Designing a minibinder against ribonuclease VapC

The target was VapC from Hyphomicrobiales, a member of a ribonuclease family known from bacterial toxin-antitoxin systems.

Target sequence: MYLLDTNTVSELRRMRPPVRQWLEAQASEELFISVISLGEIEKGIRRAASRDDIFSARLQHWLGETRDLFAANTLPITTEIALAWGRIAAGRTRDTADALIAATALVHGLTLVTRNTRDFADLPLRLLDPWAS

Its site was mostly helical. Hydrophobic target residues, including L12, M15, L23, L31, I54, W62, L69 and F70, were interspersed with polar and charged ones such as R20, E24, S28, R58, H61 and E65. The binder had 69 residues and met this surface with its first two helices.

Starting design: MTFFEKLLSSALRQLEHAVEIYKKYLPESLFKEYKKEFEKIRELVKKNPELAKRHDELFKRLIEIYENR

In silico complex, binder last:
């Protein structure tokens, strides 16, 4: 059972090896995302917005498709996750979104799928880097 | 349907949406970009006859739009 970090969710659009090869082996019910990753992607789309309304429309459509793809497996921030986040954030300076995603993986007992394994190496969390596979 | 097949089906819906946006006029730079996307997806769908058929129909539409602009 896997929680994809925001970068891994974004990589789904590109479908490049080695992440694509790892995905080919996975069942849908094994893959989860956090609501925080959807928020980060929305923020990135808004920040990258330009005069090119067509490109922005493509990215918004992709986000809609991604939300549908994970509709049953998008995890909210619960009280338990917020408390785990507080414990994680007290120990080391981290990006807030990364810490919330890590807290989600810890609470649900999920393996965190990330390119940035060093950012989480101090946590009692299983990590998988599909780029290194 | 595997997760990857769902992902490919989603990618084809995204390409269909992009083609619909441009059906009046398609700049050469965007045509080249979408052609590359279709070519990449063609190799990924080739073992799934339903997805391959959808891909080829959409790619034909992209070519027709560009040639008739």
């Amino acid at each position: 059972m896997y929680l994809l970090d925001t970068n891994t969710v974004s990589e789904l659009r590109r479908m490049r090896p080695p992440v694509r090869q790892w995905l080919e082996a996975q069942a849908s019910e094994e893959l989860f995302i956090s609501v925080i990753s959807l928020g980060e992607i929305e923020k990135g789309i808004r920040r990258a917005a330009s005069r090119d309304d067509i490109f922005s429309a493509r990215l918004q459509h992709w986000l809609g498709e991604t939300r549908d793809l994970f509709a049953a497996n998008t995890l909210p921030i619960t009280t338990e996750i917020a408390l785990a986040w507080g414990r994680i954030a007290a120990g080391r300076t981290r990006d807030t979104a990364d810490a919330l995603i890590a807290a989600t993986a810890l609470v649900h007992g999920l393996t965190l799928v990330t390119r940035n394994t060093r950012d989480f190496a101090d946590l009692p969390l299983r990590l998988l880097d599909p780029w290194a596979s | 349907m595997t997760f990857f097949e769902k992902l490919l089906s989603s990618a084809l819906r995204q390409l269909e949406h992009a083609v619909e946006i441009y059906k009046k006029y398609l700049p050469e730079s965007l045509f080249k970009e979408y052609k590359k996307e279709f070519e990449k997806i063609r190799e990924l769908v080739k073992k799934n006859p339903e997805l391959a058929k959808r891909h080829d129909e959409l790619f034909k539409r992209l070519i027709e739009i560009y040639e008739n602009r």

All structures and outcomes here were computed rather than measured, so every effect on binding is a prediction. Each step was made on the best design so far, called the parent sequence, and compared with it.

Step 1. With Q14→T and L44→E, the binder was predicted to hold the target far less firmly. In binder helix 1, Q14 had rested against target W62 and E65; threonine kept W62 and hydrogen-bonded to target H61. In helix 2, L44 had touched target M15 and R20. Glutamate formed a salt bridge with R20, but lost M15 and brought a negative charge near target E24. That trade may have been costly, although the replacements were not separated. Both were discarded.

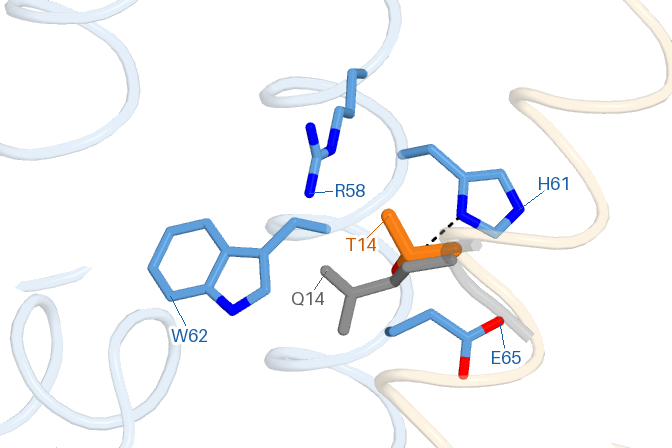
Q14→T near target R58, H61, W62 and E65, with the old side chain gray, the new one orange and target residues blue. Here and below, any dashes link polar atoms that lie close in one sampled model; the text goes by what most predictions agree on, which may be fewer bonds.

Step 2. Against the parent sequence, L7→F with L44→F was predicted to be far worse. Binder L7, in helix 1, had nestled against target L12 and M15, while L44 also touched M15. The variant could not be placed reliably, so its contacts were unknown. The rings may have been too bulky, but neither could be blamed individually. Both leucines stayed.

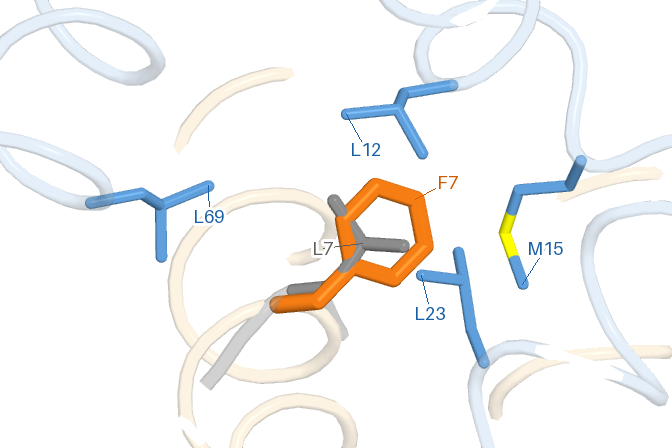
L7→F beside target L12, M15, L23 and L69.

Step 3. Consider Q14→N. It was predicted to help binding. Asparagine, one methylene shorter than glutamine, gave up target E65, stayed against W62 and gained a hydrogen bond to H61. The shorter amide apparently suited the distance to that histidine. Threonine had made similar contacts in step 1, which cast suspicion on L44→E there without settling the matter. N14 entered the parent sequence.

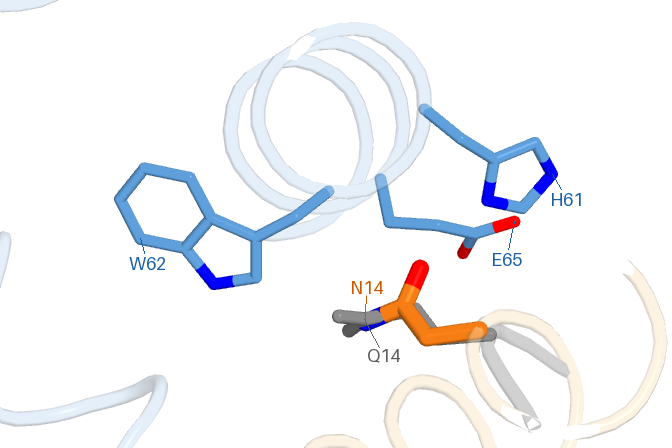
Q14→N beside target H61, W62 and E65.

Step 4. With R13→Y and E37→Y, the modelled hold on the target was far weaker. Binder R13 in helix 1 had formed a salt bridge with target E65, and binder E37 in helix 2 another with target R58. No dependable arrangement emerged for the variant. Neutral tyrosines cannot supply those charges, a plausible cause, though the share of each was unknown. Neither was kept.

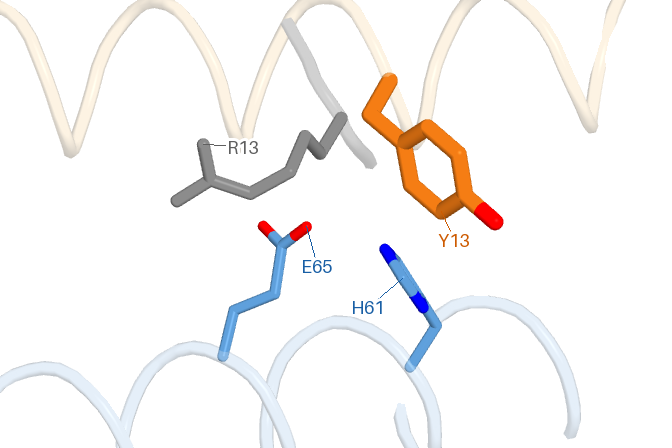
R13→Y near target H61 and E65.

Step 5. Compared with the parent sequence, T2→H was equivalent in predicted binding. In the binder's N-terminal loop, threonine had only grazed target S28, and histidine likewise brushed E24, Q26 and S28. Backbone hydrogen bonds appeared from binder M1 and F3 to target S28 and Q26, respectively, while binder L8 lost target M15. The side chain seemed peripheral, and T2 remained.

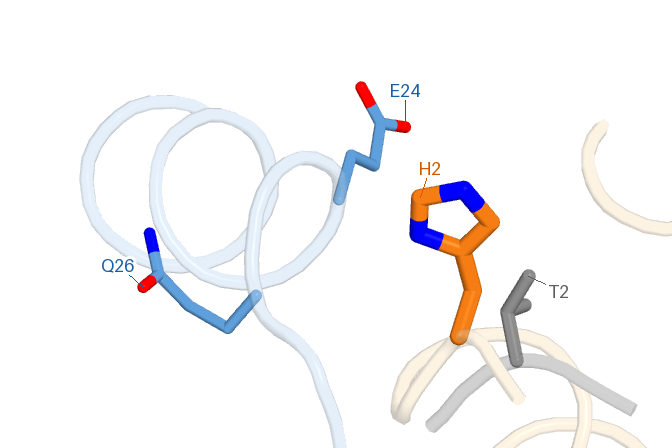
T2→H near target E24 and Q26.

Step 6. Take N14→M next. It was predicted to hurt binding. Methionine lay against target H61 and W62 but lacked asparagine's hydrogen bond to H61. Elsewhere, binder K6 bonded to target S28 and binder E33 paired with target R58, while binder A18 lost R58. Nonpolar contact seemed a poor substitute for the short amide, so N14 stayed.

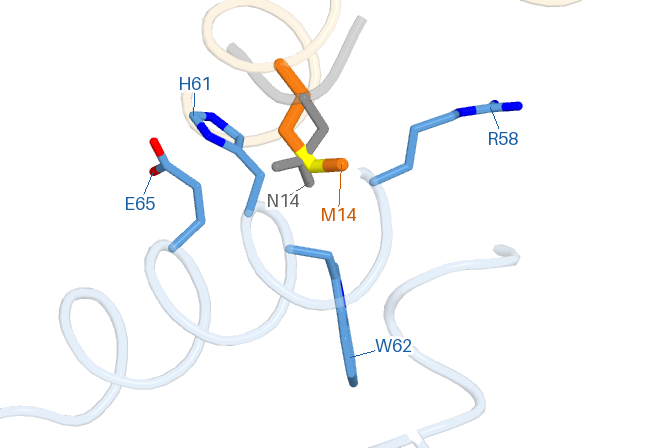
N14→M among target R58, H61, W62 and E65.

Step 7. With F4→Y and K6→T, the binder was expected to hold the target about as firmly. Both positions lay early in helix 1. Tyrosine leaned on target R20 and E24 as phenylalanine had, and threonine settled against target L69, where lysine had only skimmed S28 and L69. This closer contact brought no evident net benefit, and the parent sequence stood.

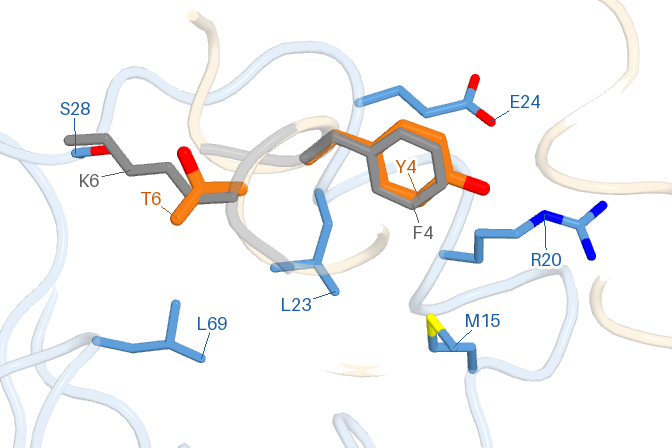
F4→Y and K6→T near target M15, R20, L23, E24, S28 and L69.

Step 8. Relative to the parent sequence, L7→H was computed to be far worse. Leucine had fitted against target L12 and M15, whereas the histidine variant had no trustworthy placement. This time the loss belonged to position 7 alone. A polar ring probably suited that greasy patch badly; together with step 2, the result suggested a need for aliphatic shape as well as hydrophobicity. L7 was retained.

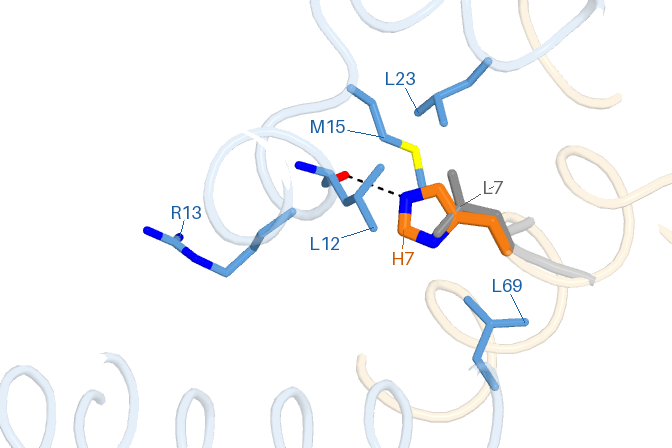
L7→H beside target L12, R13, M15, L23 and L69.

Step 9. Consider H17→F with E64→D. The pair was predicted to help binding. In binder helix 1, histidine had touched only target H61, whereas phenylalanine spread across A57, R58 and H61. Binder N14 left target W62 and gained hydrogen bonds to the side chain and backbone of R58, and binder S10 came against target E65. Position 64, in helix 3, had no lasting target contact in either form. The broader coverage by F17 was a plausible explanation, but it was not isolated. Both were carried forward.

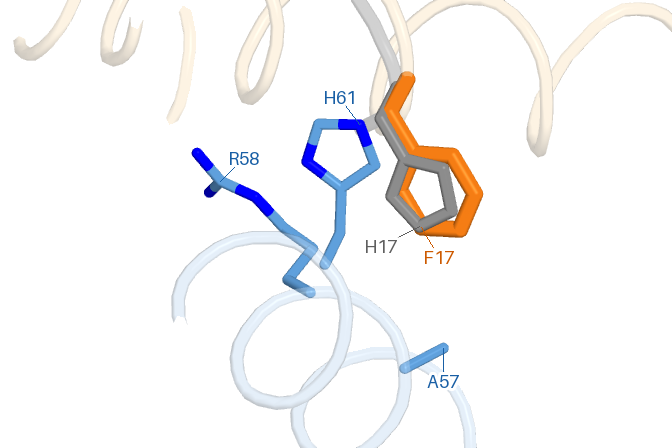
H17→F beside target A57, R58 and H61.

Step 10. With F3→Y, the binder was predicted to hold the target less firmly. At the start of helix 1, F3 had sat among target L12, L23, S28, L31 and F70. Tyrosine touched L31 and L69 and hydrogen-bonded to target N73 and the L31 backbone, but lost the other contacts. Binder L7 also shifted from target M15 to L23. The hydroxyl seemed to displace the ring from its hydrophobic seat, at a cost the new bonds did not repay. F3 stayed.

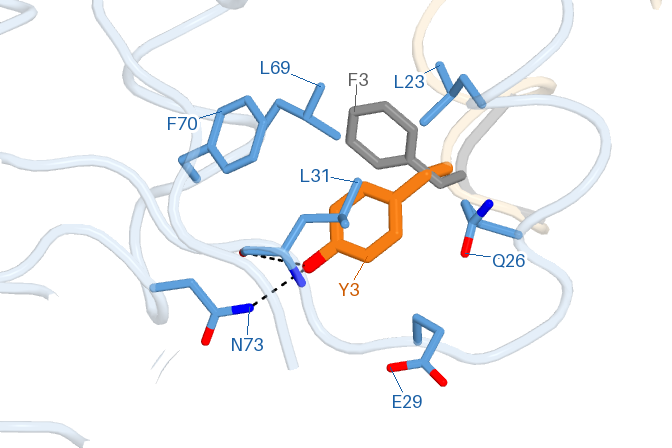
F3→Y near target L23, L31, L69, F70 and N73.

Step 11. Against the parent sequence, L26→P was better in predicted binding. Neither residue, in the loop after binder helix 1, touched the target consistently. Binder I21 gained target R58, and N14 regained W62 but lost its bonds to R58, while S10 lost its close contact with E65. These shifts did not clearly explain the gain. Proline restricts the backbone and might have steadied the turn. P26 was kept.

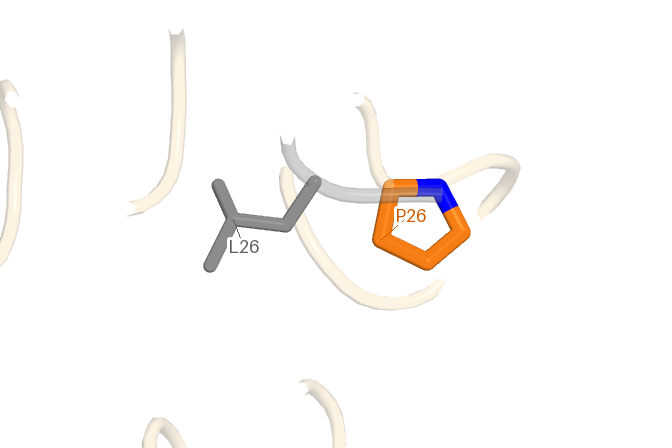
L26→P, with no target residue close enough to be drawn.

Step 12. Take P27→E with P49→E. Together they were predicted to help binding. Position 27 lay in the same binder loop and position 49 in helix 3, both without persistent target contact before or after. Binder N14 again exchanged target W62 for hydrogen bonds to R58, but step 11 had improved with the reverse exchange. An indirect effect on shape or overall charge was possible, and neither replacement could be credited alone. Both joined the parent sequence.

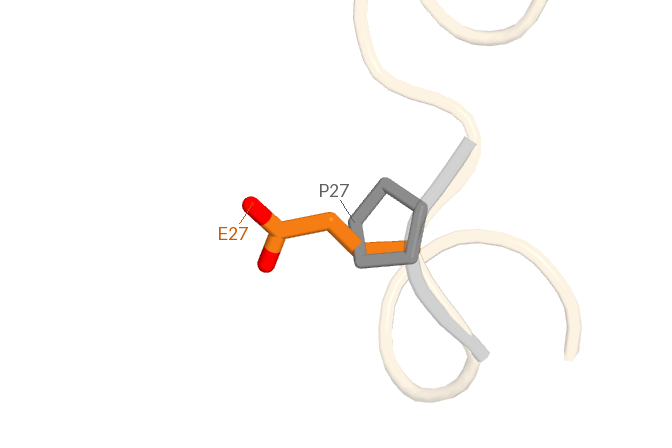
P27→E, with no target residue near enough to be shown.

Step 13. With F3→Y and A18→H, the predicted grip was far weaker. Y3 again bonded to target N73 and the L31 backbone while losing L12, L23 and S28. In binder helix 1, A18 had touched target R58; histidine added a hydrogen bond to it and binder E33 formed a salt bridge there, but N14 lost its own bonds to that arginine. The drop exceeded that in step 10, hinting at a further cost from H18, although the parent sequence had since changed. Both were dropped.

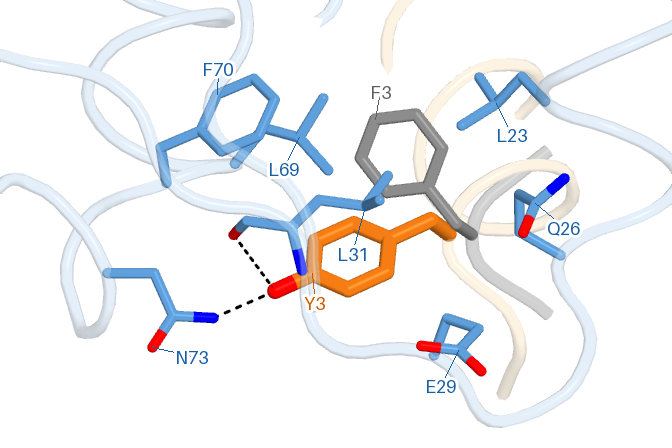
F3→Y beside target L23, L31, L69, F70 and N73.

Step 14. Compared with the parent sequence, K6→R gave about the same predicted binding. Binder K6 by now hydrogen-bonded to target S28. Arginine preserved that bond, reached the backbone of target L69 and lay against that residue. As in step 7, extra contact here brought no clear reward, suggesting a tolerant position. K6 remained.

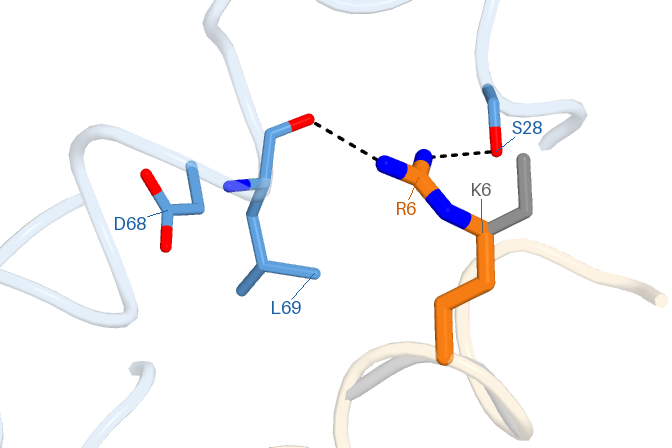
K6→R near target S28, D68 and L69.

Step 15. Consider F17→M. It left predicted binding essentially unchanged. Methionine covered the same target residues, A57, R58 and H61. Binder S10 gained target E65, while binder Y25 and L30 lost target I54. A sizeable nonpolar side chain therefore seemed sufficient at position 17, aromatic or not. F17 was retained.

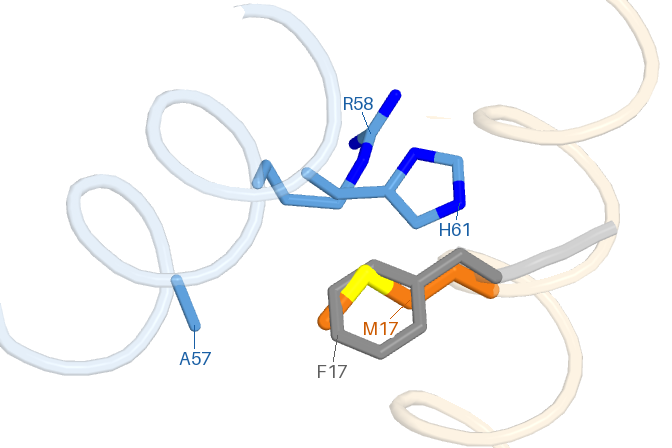
F17→M beside target A57, R58 and H61.

Step 16. With F4→Y alone, the binder was expected to hold the target just as firmly. Either ring rested against target R20 and E24. Binder L8 lost target M15, and N14 traded its R58 bonds for W62, without evident penalty. Unlike position 3, position 4 faced charged residues, which probably made a hydroxyl easy to accommodate. F4 stayed.

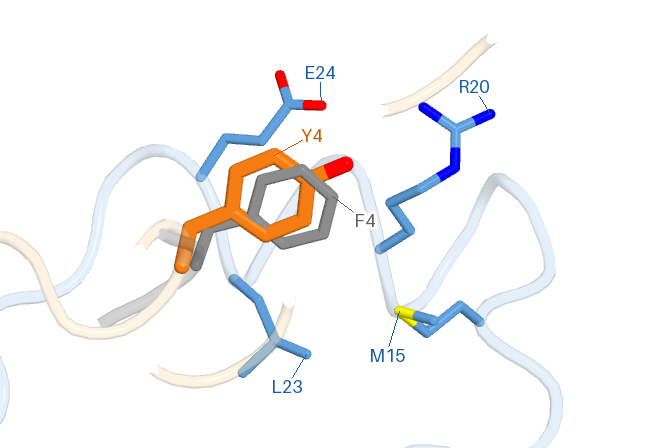
F4→Y near target M15, R20, L23 and E24.

Step 17. Relative to the parent sequence, Y25→Q was predicted to be equivalent. From the binder loop, tyrosine had leaned on target I54, which glutamine scarcely reached. That contact appeared dispensable, perhaps because binder I21 and L30 also covered I54. The parent sequence was unchanged.

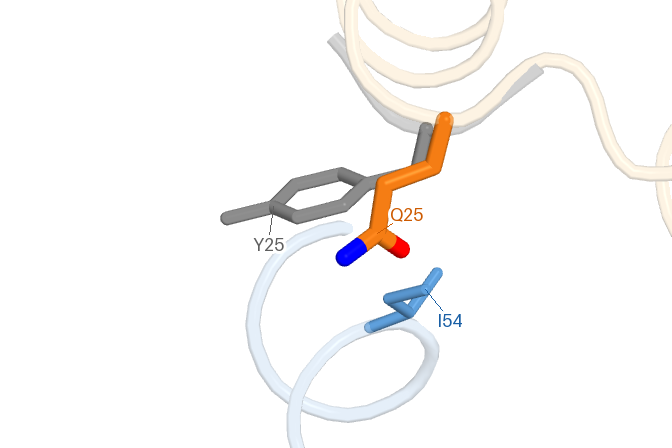
Y25→Q beside target I54.

Step 18. Take F3→Y with L44→P. The pair was predicted to hurt binding. Y3 touched target L31, L69 and F70 but again lost L12, L23 and S28. P44 kept target R20 and lost M15, which binder I41 picked up. Proline can disrupt a helix, but F3→Y had already been unfavorable alone, so its own cost was unclear. Neither was adopted.

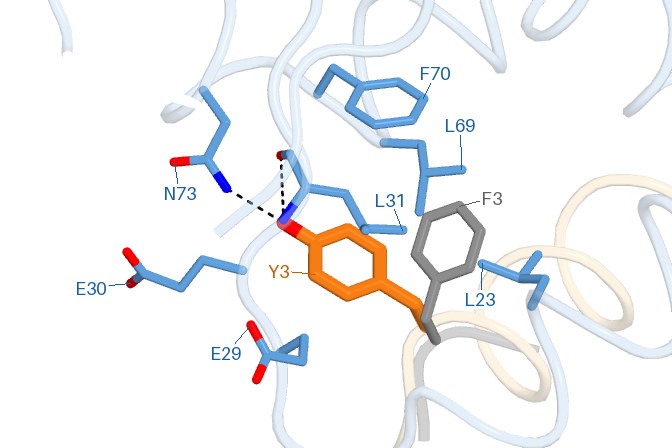
F3→Y among target L23, L31, L69, F70 and N73.

The best design overall came from step 12 and carried Q14→N, H17→F, L26→P, P27→E, P49→E and E64→D. Its predicted binding was far better than that of the starting design, and its interface was modelled with confidence.

Final design: MTFFEKLLSSALRNLEFAVEIYKKYPEESLFKEYKKEFEKIRELVKKNEELAKRHDELFKRLIDIYENR

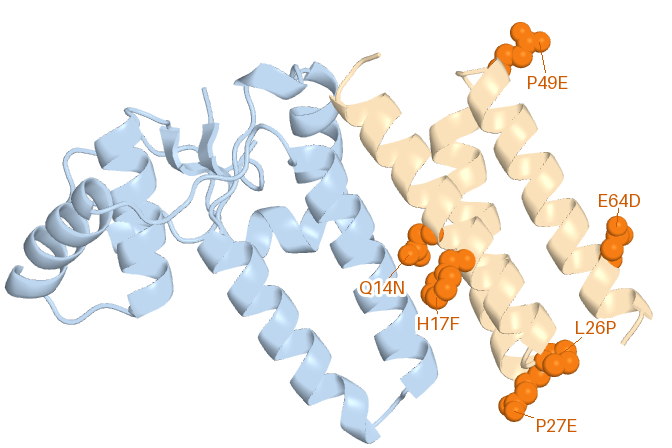
The final complex, with the target pale blue, the binder pale orange and side chains that differ from the start as orange spheres.

For this target, the predictions favored a binder whose first helix carried most of the interface. At one end, they favored phenylalanine at position 3 among target L12, L23, L31 and F70, and leucine at 7 against L12 and M15. Farther along, they favored asparagine at 14, hydrogen-bonding to target H61, and phenylalanine or methionine at 17 across A57, R58 and H61. On the weaker evidence of paired replacements, they supported keeping binder R13 opposite target E65, E37 opposite R58, a small residue at 18, and L44 against M15 and R20.

Binder positions 2, 4, 6 and 25 tolerated the replacements tried. Away from the target, the predictions favored proline at 26 and the glutamate pair at 27 and 49. They argued against polar groups at 3 and 7, methionine at 14, and removing both salt bridges together. Above all, an added hydrogen bond or salt bridge did not ensure a predicted gain when hydrophobic contact was given up in exchange.